Mutating a minibinder against a Tessaracoccus PKD domain-containing protein

The binder covers a surface made mostly of loops and strands on a PKD domain-containing protein from Tessaracoccus. Methionine, leucine and tryptophan side chains lie there among polar and charged groups and exposed backbone. The binder has 65 residues and meets this surface with three helices and its loops.

Target sequence, possibly one domain of the protein: MARRLLASIEFQSPEMGMFPKGDSLQHMGLVGWNMWLWAAPSSQLQWGPVTDSISESGITVTLTAEVDSMEWDMGDGTTISCGKGRAWSQQVTGGRNVPSPECGHVYSGDGRYTVTATSNWDVEWSGGGQSGSLPFTLSRDAAVVVGEMQSVNR

Starting binder: MSKLMKDLEEYYPEFFNDMAEKYGDPDAEFSWKDRIQFMYDKGRITEEEYKEYMKIYNDAVKKLQ

Modelled complex:
């Protein structure tokens, strides 16, 4: 019952927040410049909490699902474990190049990277005198381009 | 840290404030090229620095193409 209930829920990955955006050469990241990372969920299906129930033959199973953490594979050999992170903004940073207080990365090499964000969902259920856990993950990715603008006089 | 990176960091708030005022969105269409152009237009860098910085930018982009 719990697995069927879980399978009926259309969980989704949240939007990937990144600044600099890195989505084009025009908005490229920079080697040595702090990149801010965050999750931008637009519904509870993207981060939770989600609570649902199913009843069959006089037994009711209740399930609660919520994202516990987000893992960021930065494509350069670095993996970062974060919560929701904090959106970069002019208001928060004053426009300064500062590390994210919650979730950030600095690339050491220029290149084109595939960044993969993986949501780790914690799922607890109970009913019929039983209880259990059904954790799962969802992933999405983005292409990120990082340039290097250091003055090198050789 | 290179002089270009120091200049970008120093004038970062001024640039984003102007972009936010102009477009109402600090993430609105701008690039590192636009930031170099901004510094030159505001008299923050010399013409010689502008040419050098633009070459650094163009070389970085060319490497990634």
């Amino acid at each position: 019952m719990a697995r069927r209930l879980l399978a009926s829920i259309e969980f989704q990955s949240p939007e990937m927040g990144m600044f600099p955006k890195g989505d084009s050469l025009q908005h490229m990241g920079l080697v040595g410049w702090n990149m801010w990372l965050w999750a931008a969920p637009s519904s509870q299906l993207q981060w939770g909490p989600v609570t649902d129930s199913i009843s069959e033959s006089g037994i009711t199973v209740t399930l609660t699902a919520e994202v516990d953490s987000m893992e960021w594979d930065m494509g350069d050999g670095t993996t970062i474990s974060c919560g929701k992170g904090r959106a970069w903004s002019q208001q928060v940073t004053g426009g300064r190049n500062v590390p994210s207080p919650e979730c950030g990365h600095v690339y050491s090499g220029d290149g084109r990277y595939t960044v993969t964000a993986t949501s780790n969902w914690d799922v607890e259920w109970s009913g019929g005198g039983q209880s259990g856990s059904l954790p799962f993950t969802l992933s999405r990715d983005a292409a990120v381009v990082v340039g290097e603008m250091q003055s090198v006089n050789r | 840290m290179s002089k270009l990176m120091k200049d970008l960091e120093e004038y970062y708030p001024e640039f984003f404030n102007d972009m936010a005022e102009k477009y109402g969105d600090p993430d609105a269409e701008f690039s590192w090229k636009d930031r170099i152009q901004f510094m030159y237009d505001k008299g923050r860098i010399t013409e010689e620095e502008y040419k050098e910085y633009m070459k650094i930018y163009n070389d970085a982009v060319k490497k990634l193409q």

All structures and binding effects here are computed rather than measured, and may be mistaken. Every mutation is in the binder, and each trial starts from the best design so far, which is replaced only when a variant scores above it.

1. Problem: Binder L64, in helix 3, rests against target L25, G111 and V145, and its backbone hydrogen-bonds to target R112. What does L64F do? Solution: It scores below the starting design. The ring keeps those contacts and adds packing on target R112 and V146, but binder K63 stops packing on target D110. The extra bulk may disturb its neighbour.

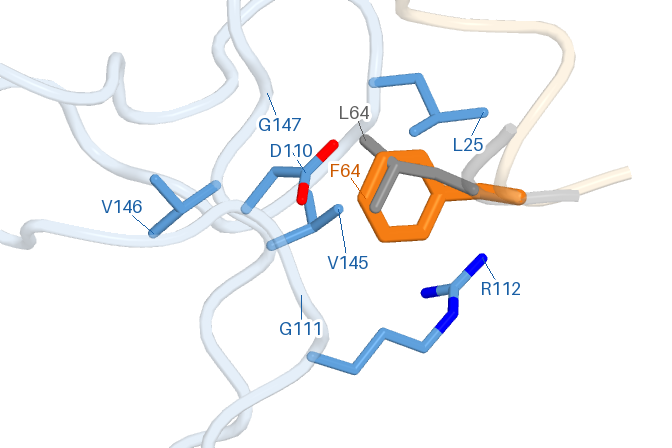
L64F, with the old side chain in gray, the new one in orange and target residues including L25, D110, R112 and V145 in blue. In every panel, a dashed line is a polar contact in that particular model; a bond that most other predictions lack is treated as absent in the text.

2. Problem: Binder K63, in helix 3, lies against target D110 and forms a salt bridge with it. How does K63M fare? Solution: The modelled interaction gets weaker. Methionine only grazes D110. It is nearly as long as lysine but uncharged, so the missing salt bridge is the likely cause.

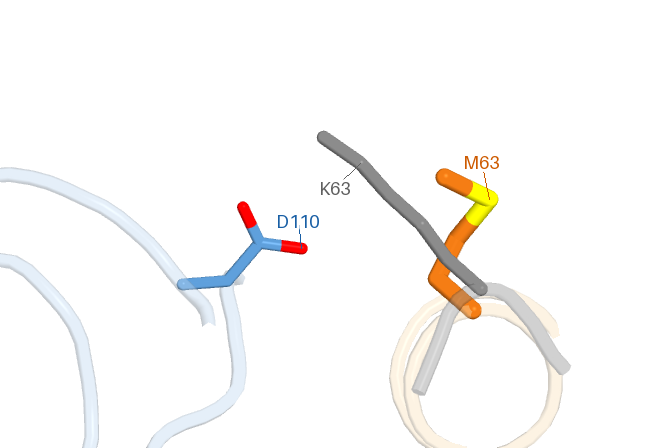
K63M beside target D110.

3. Problem: Binder S2, in the opening loop, touches target Q150, while L8 in helix 1 leans on target W33. What follows from S2V with L8I? Solution: The pair is expected to hurt. V2 has no lasting contact and I8 merely brushes target M149, although binder M5 now reaches M149. Isoleucine branches nearer the backbone than leucine and may reach W33 less easily, but either mutation could be responsible.

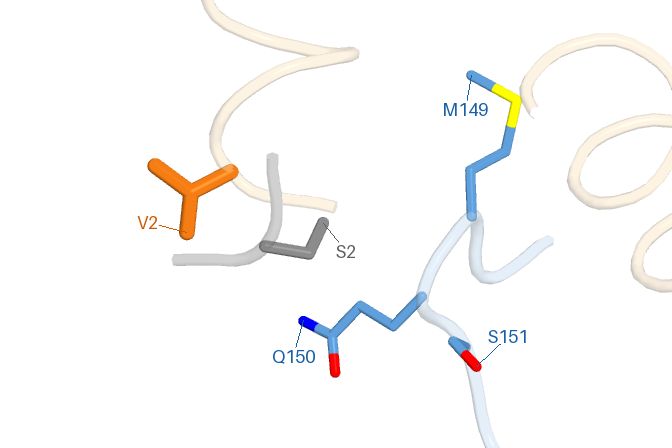
S2V with target M149, Q150 and S151.

4. Problem: Binder F16, in helix 1, sits against target W88 and Q90, and loop residue E29 skims target Q26 and H27. What happens with F16Y and E29D? Solution: The variant scores above the start and becomes the best design so far, carrying both mutations forward. Y16 adds target F19 to its partners. D29 nestles against target F19, P20, K21 and H27, hydrogen-bonding to the K21 backbone and, through its own backbone, to H27. The shorter acid seems to fit this target loop well, though the credit cannot be divided between the mutations.

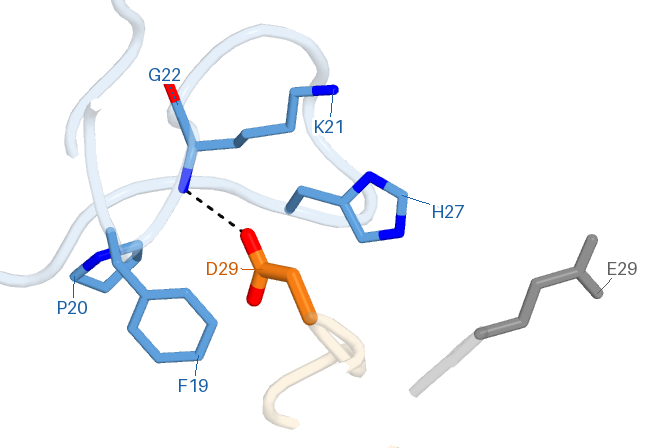
E29D with target F19, P20, K21 and H27, the old binder overlaid on the new pose.

5. Problem: Binder L8 contacts target W33, and A60 in helix 3 lightly touches target M28, E148 and M149. What is the effect of L8F with A60G? Solution: Together they are predicted to destabilize the complex greatly. F8 finds no stable partner, G60 hardly meets the target, and binder E9 loses its hold on target W33 and N97. The ring may fit poorly, and flexible glycine may loosen the helix.

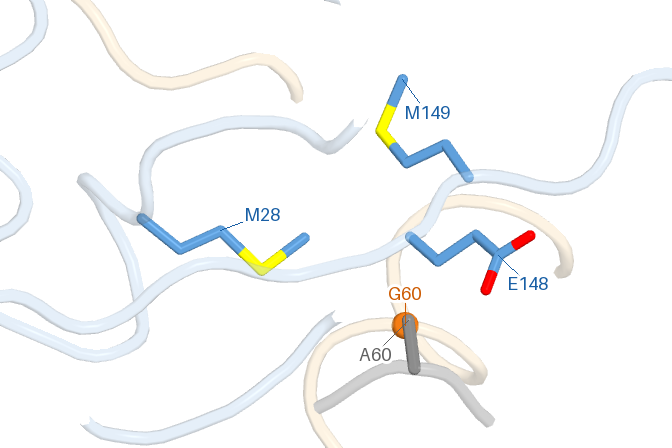
A60G near target M28, E148 and M149.

6. Problem: Binder A60 makes only glancing contact with target M28, E148 and M149. What about A60K alone? Solution: It scores far below the best design so far. K60 contacts target M28, G147 and E148, hydrogen-bonds to the E148 backbone and forms a salt bridge with target D110. Meanwhile binder V61, K63 and L64 lose packing on target M28, D110 and G111, respectively. The long side chain probably gains its contacts by unseating helix 3.

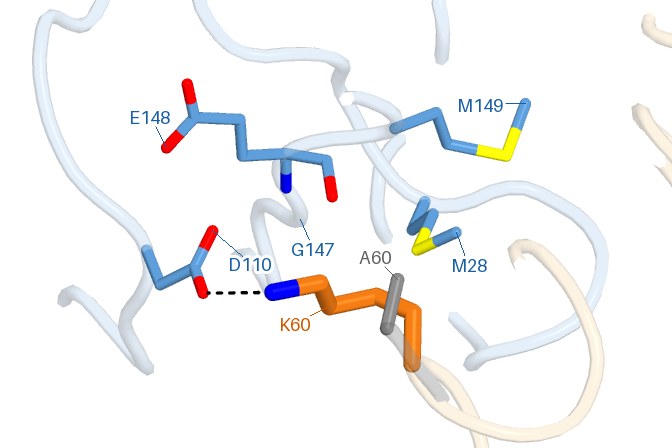
A60K among target M28, D110, G147 and E148.

7. Problem: Binder S2 now touches target S151, and D29 engages target F19, P20, K21 and H27. How do S2F and D29S fare? Solution: The modelled interaction gets much weaker. F2 meets target Q150, S29 makes no sustained contact, and the binder shifts on the target. Losing the aspartate's loop contacts is a plausible cause, though S2F may contribute.

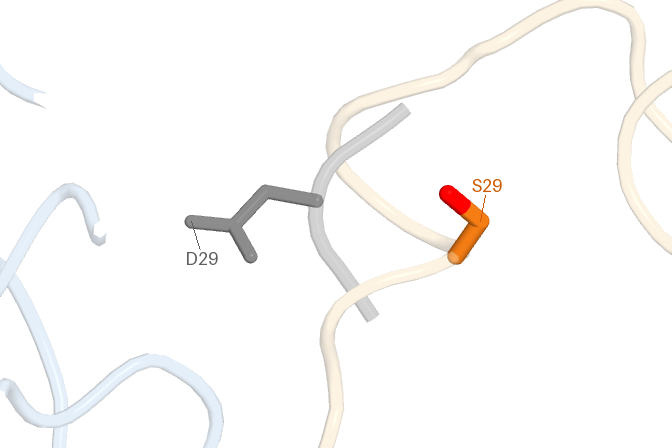
D29S, with the old binder overlaid on the new pose and no target residue near enough to draw.

8. Problem: Binder Y16 lies against target F19, W88 and Q90, and loop residue P26 also touches Q90. What do Y16V and P26L do? Solution: They are predicted to be harmful. L26 still meets Q90, but V16 only brushes it and loses F19 and W88. Valine is probably too short to reach those rings, and replacing proline may also slacken the loop.

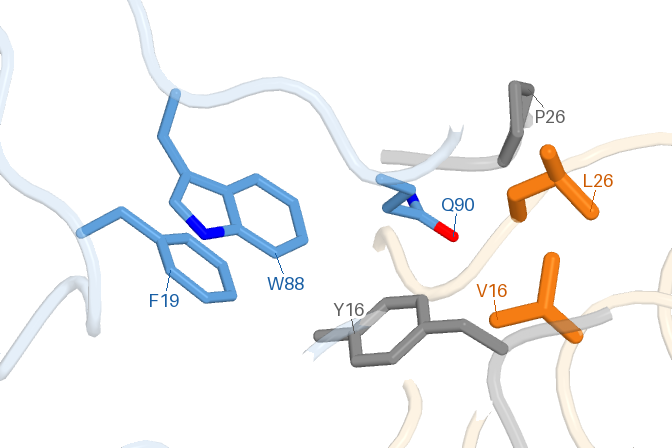
Y16V and P26L with target F19, W88 and Q90.

9. Problem: Binder E9, in helix 1, touches target W33 and hydrogen-bonds to target N97. Binder W32, in helix 2, contacts target M28, L30, W33 and M149 and hydrogen-bonds to the M28 backbone. What comes of E9H with W32V? Solution: The variant scores below the best design so far. H9 preserves the glutamate's contacts, whereas V32 retains only L30, and binder Y57 and V61 come away from target M28. Reduced packing or the loss of negative charge could matter, and this trial cannot separate them.

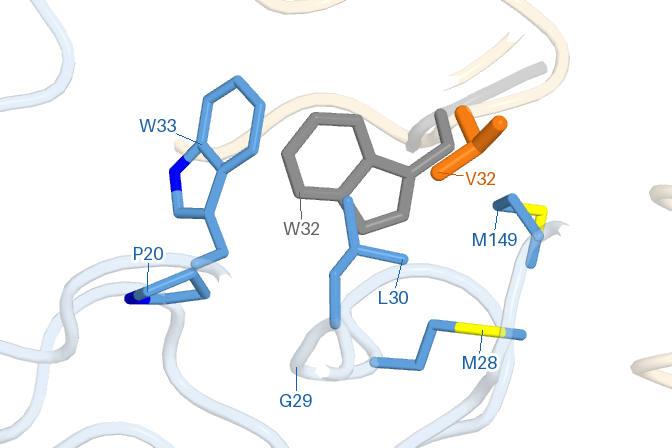
W32V with target M28, L30, W33 and M149.

10. Problem: In binder helix 1, L4 touches target M149, and Y12 lies along target W33, G95 and R96. What results from L4F with Y12R? Solution: The pair is predicted to destabilize the complex. F4 stays on M149, while R12 keeps W33 and G95, loses R96 and hydrogen-bonds to the G95 backbone. A positive charge near target R96 may be unfavorable, or the larger F4 may carry the cost.

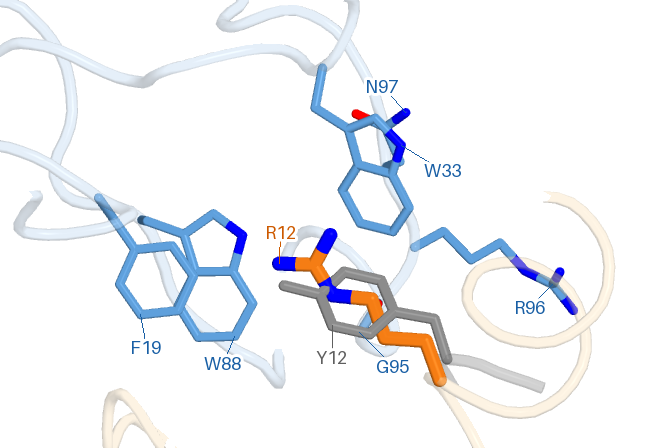
Y12R with target W33, G95, R96 and their neighbours.

11. Problem: Binder loop residue D27 touches target W88 and S89 and hydrogen-bonds to the backbone of target Q90, while binder K63 pairs with target D110. How do D27I and K63E fare? Solution: They are expected to hurt badly. I27 has no persistent contact and E63 scarcely reaches D110. Isoleucine's side chain cannot hydrogen-bond, and glutamate sets like charges near each other, so both may contribute.

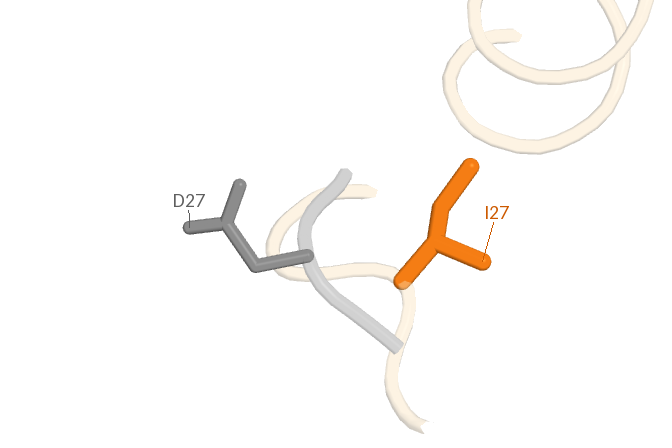
D27I, with the old binder superimposed on the new pose and no target residue within drawing range.

12. Problem: Binder M5, in helix 1, rests on target L30 and W33, and V61 in helix 3 on target L25 and M28. What happens with M5E and V61W? Solution: The modelled interaction gets weaker. E5 hydrogen-bonds to W33 but leaves L30, and W61 trades M28 for target Q26. Each gives up a hydrophobic partner, which suggests that charge at position 5, bulk at position 61, or both suit this patch poorly.

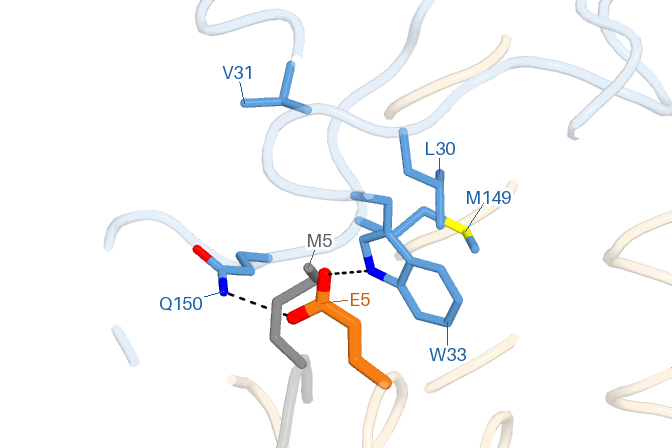
M5E near target L30, V31, W33 and M149.

13. Problem: Binder W32 sits among target M28, L30, W33 and M149, with a hydrogen bond to the M28 backbone. What does W32F do? Solution: It is predicted to be very harmful. F32 keeps only L30 and M149, and binder L64 loses target V145. Phenylalanine lacks the ring NH that makes the hydrogen bond, but the cost could instead come from how its rigid ring sits in the site.

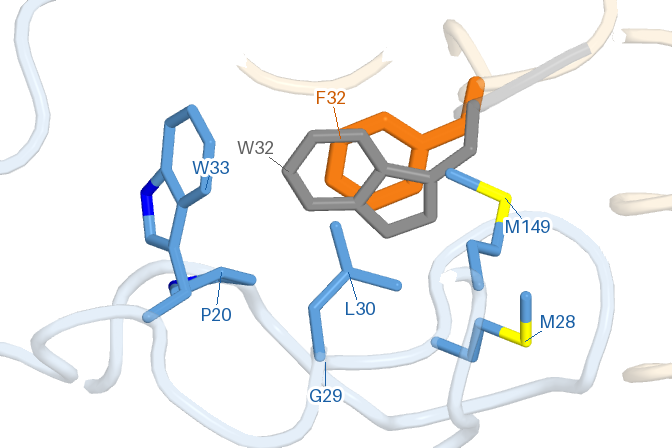
W32F with target M28, L30, W33 and M149.

14. Problem: Binder P26 presses on target Q90 from the loop after helix 1. How does P26S fare? Solution: It scores below the best design so far. Serine does not stay in touch with the target, and binder E9, Y12 and P13 lose contacts with target N97, W33 and G95, respectively. Proline's rigidity may help position both loop and helix, which would also fit trial 8.

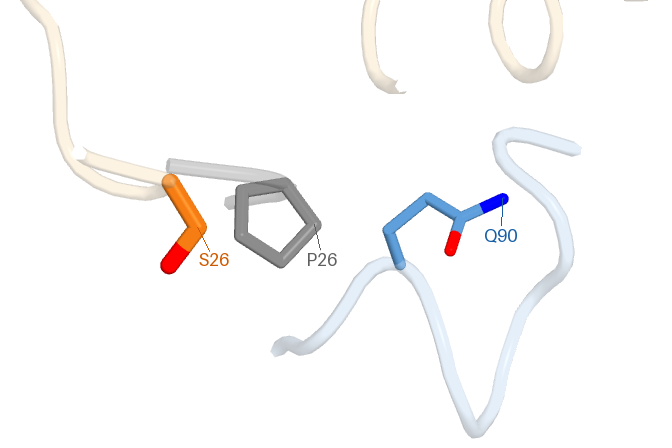
P26S beside target Q90.

15. Problem: Binder Y12 contacts target W33, G95 and R96. What is the effect of Y12Q? Solution: The modelled interaction gets stronger, and Y12Q joins the best design so far. Q12 stays against W33 and hydrogen-bonds to the G95 backbone. Arginine makes that bond too in trial 10, so glutamine's advantage may lie in supplying it from a smaller, neutral side chain, although L4F clouds that comparison.

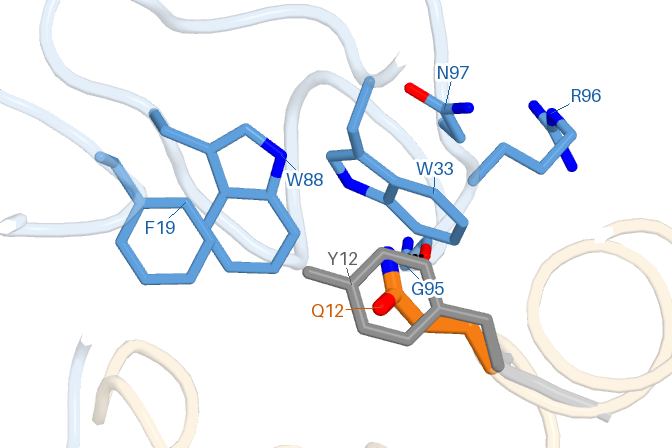
Y12Q with target W33, G95, R96 and their neighbours.

16. Problem: With Q12 in place, binder W32 still contacts target M28, L30, W33 and M149 and bonds to the M28 backbone. What does W32V do alone? Solution: It is predicted to be harmless, scoring about the same, and W32 is retained. V32 touches only L30, while binder S2 and M5 gain contacts with target M149 and may compensate. The tryptophan's hydrogen bond thus seems dispensable here, and lost contacts alone cannot explain W32F. The drop in trial 9 may reflect E9H or the different residue at position 12.

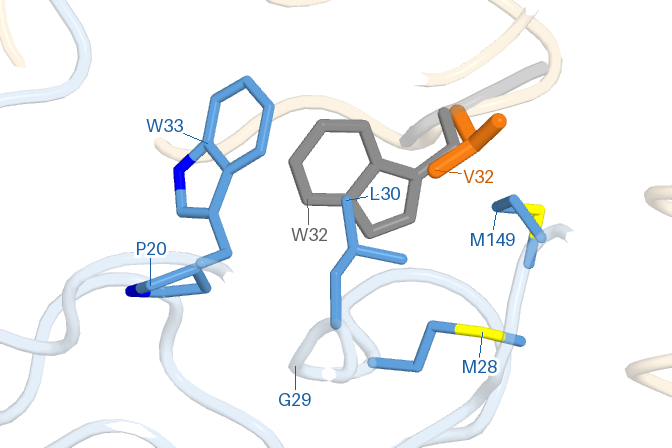
W32V among target M28, L30, W33 and M149.

17. Problem: Binder N17, in helix 1, hydrogen-bonds to target Q90. What follows from N17K? Solution: The modelled interaction is essentially unchanged, and N17 stays. Lysine loses the bond and only grazes Q90, suggesting that this bond adds little, perhaps because water can replace it.

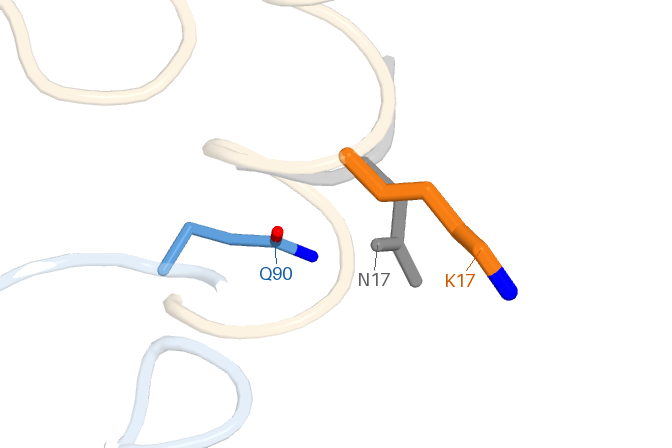
N17K beside target Q90.

The best design overall comes from trial 15 and carries Y12Q, F16Y and E29D. It scores far above the start, and its interface is predicted with confidence.

Final binder: MSKLMKDLEEYQPEFYNDMAEKYGDPDADFSWKDRIQFMYDKGRITEEEYKEYMKIYNDAVKKLQ

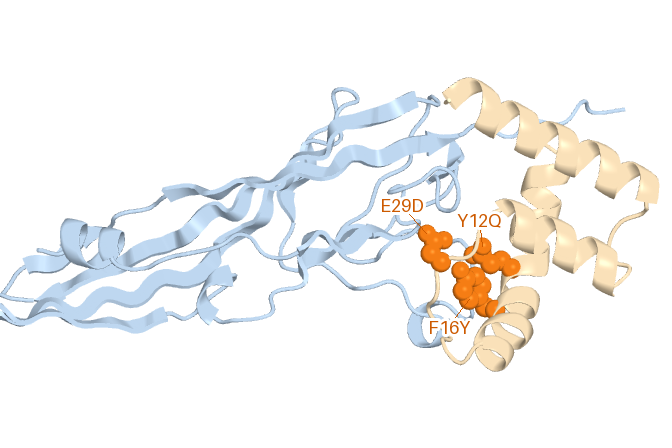
The final complex, with the target in pale blue, the binder in pale orange and the side chains of Y12Q, F16Y and E29D as orange spheres.

Along binder helix 1, the predictions favor hydrophobic M5 and L8 against target W33, a neutral hydrogen-bonding glutamine at position 12 by target G95, and an aromatic tyrosine at 16 against target F19, W88 and Q90. In the following loop they favor proline at 26 and aspartates at 27 and 29 that reach the target's backbone. Of these preferences, only those at 12 and 26 rest on single mutations. At binder position 32, beside target L30, tryptophan and valine score alike once Q12 is present, while phenylalanine scores far below tryptophan in the earlier design.

In binder helix 3, the predictions favor a small alanine at 60, a positive charge at 63 facing target D110, and modest aliphatic side chains at 64 and, less certainly, 61 near target L25. They argue against removing that charge, loosening the loop, or adding bulk that wins new contacts at the expense of neighbouring ones.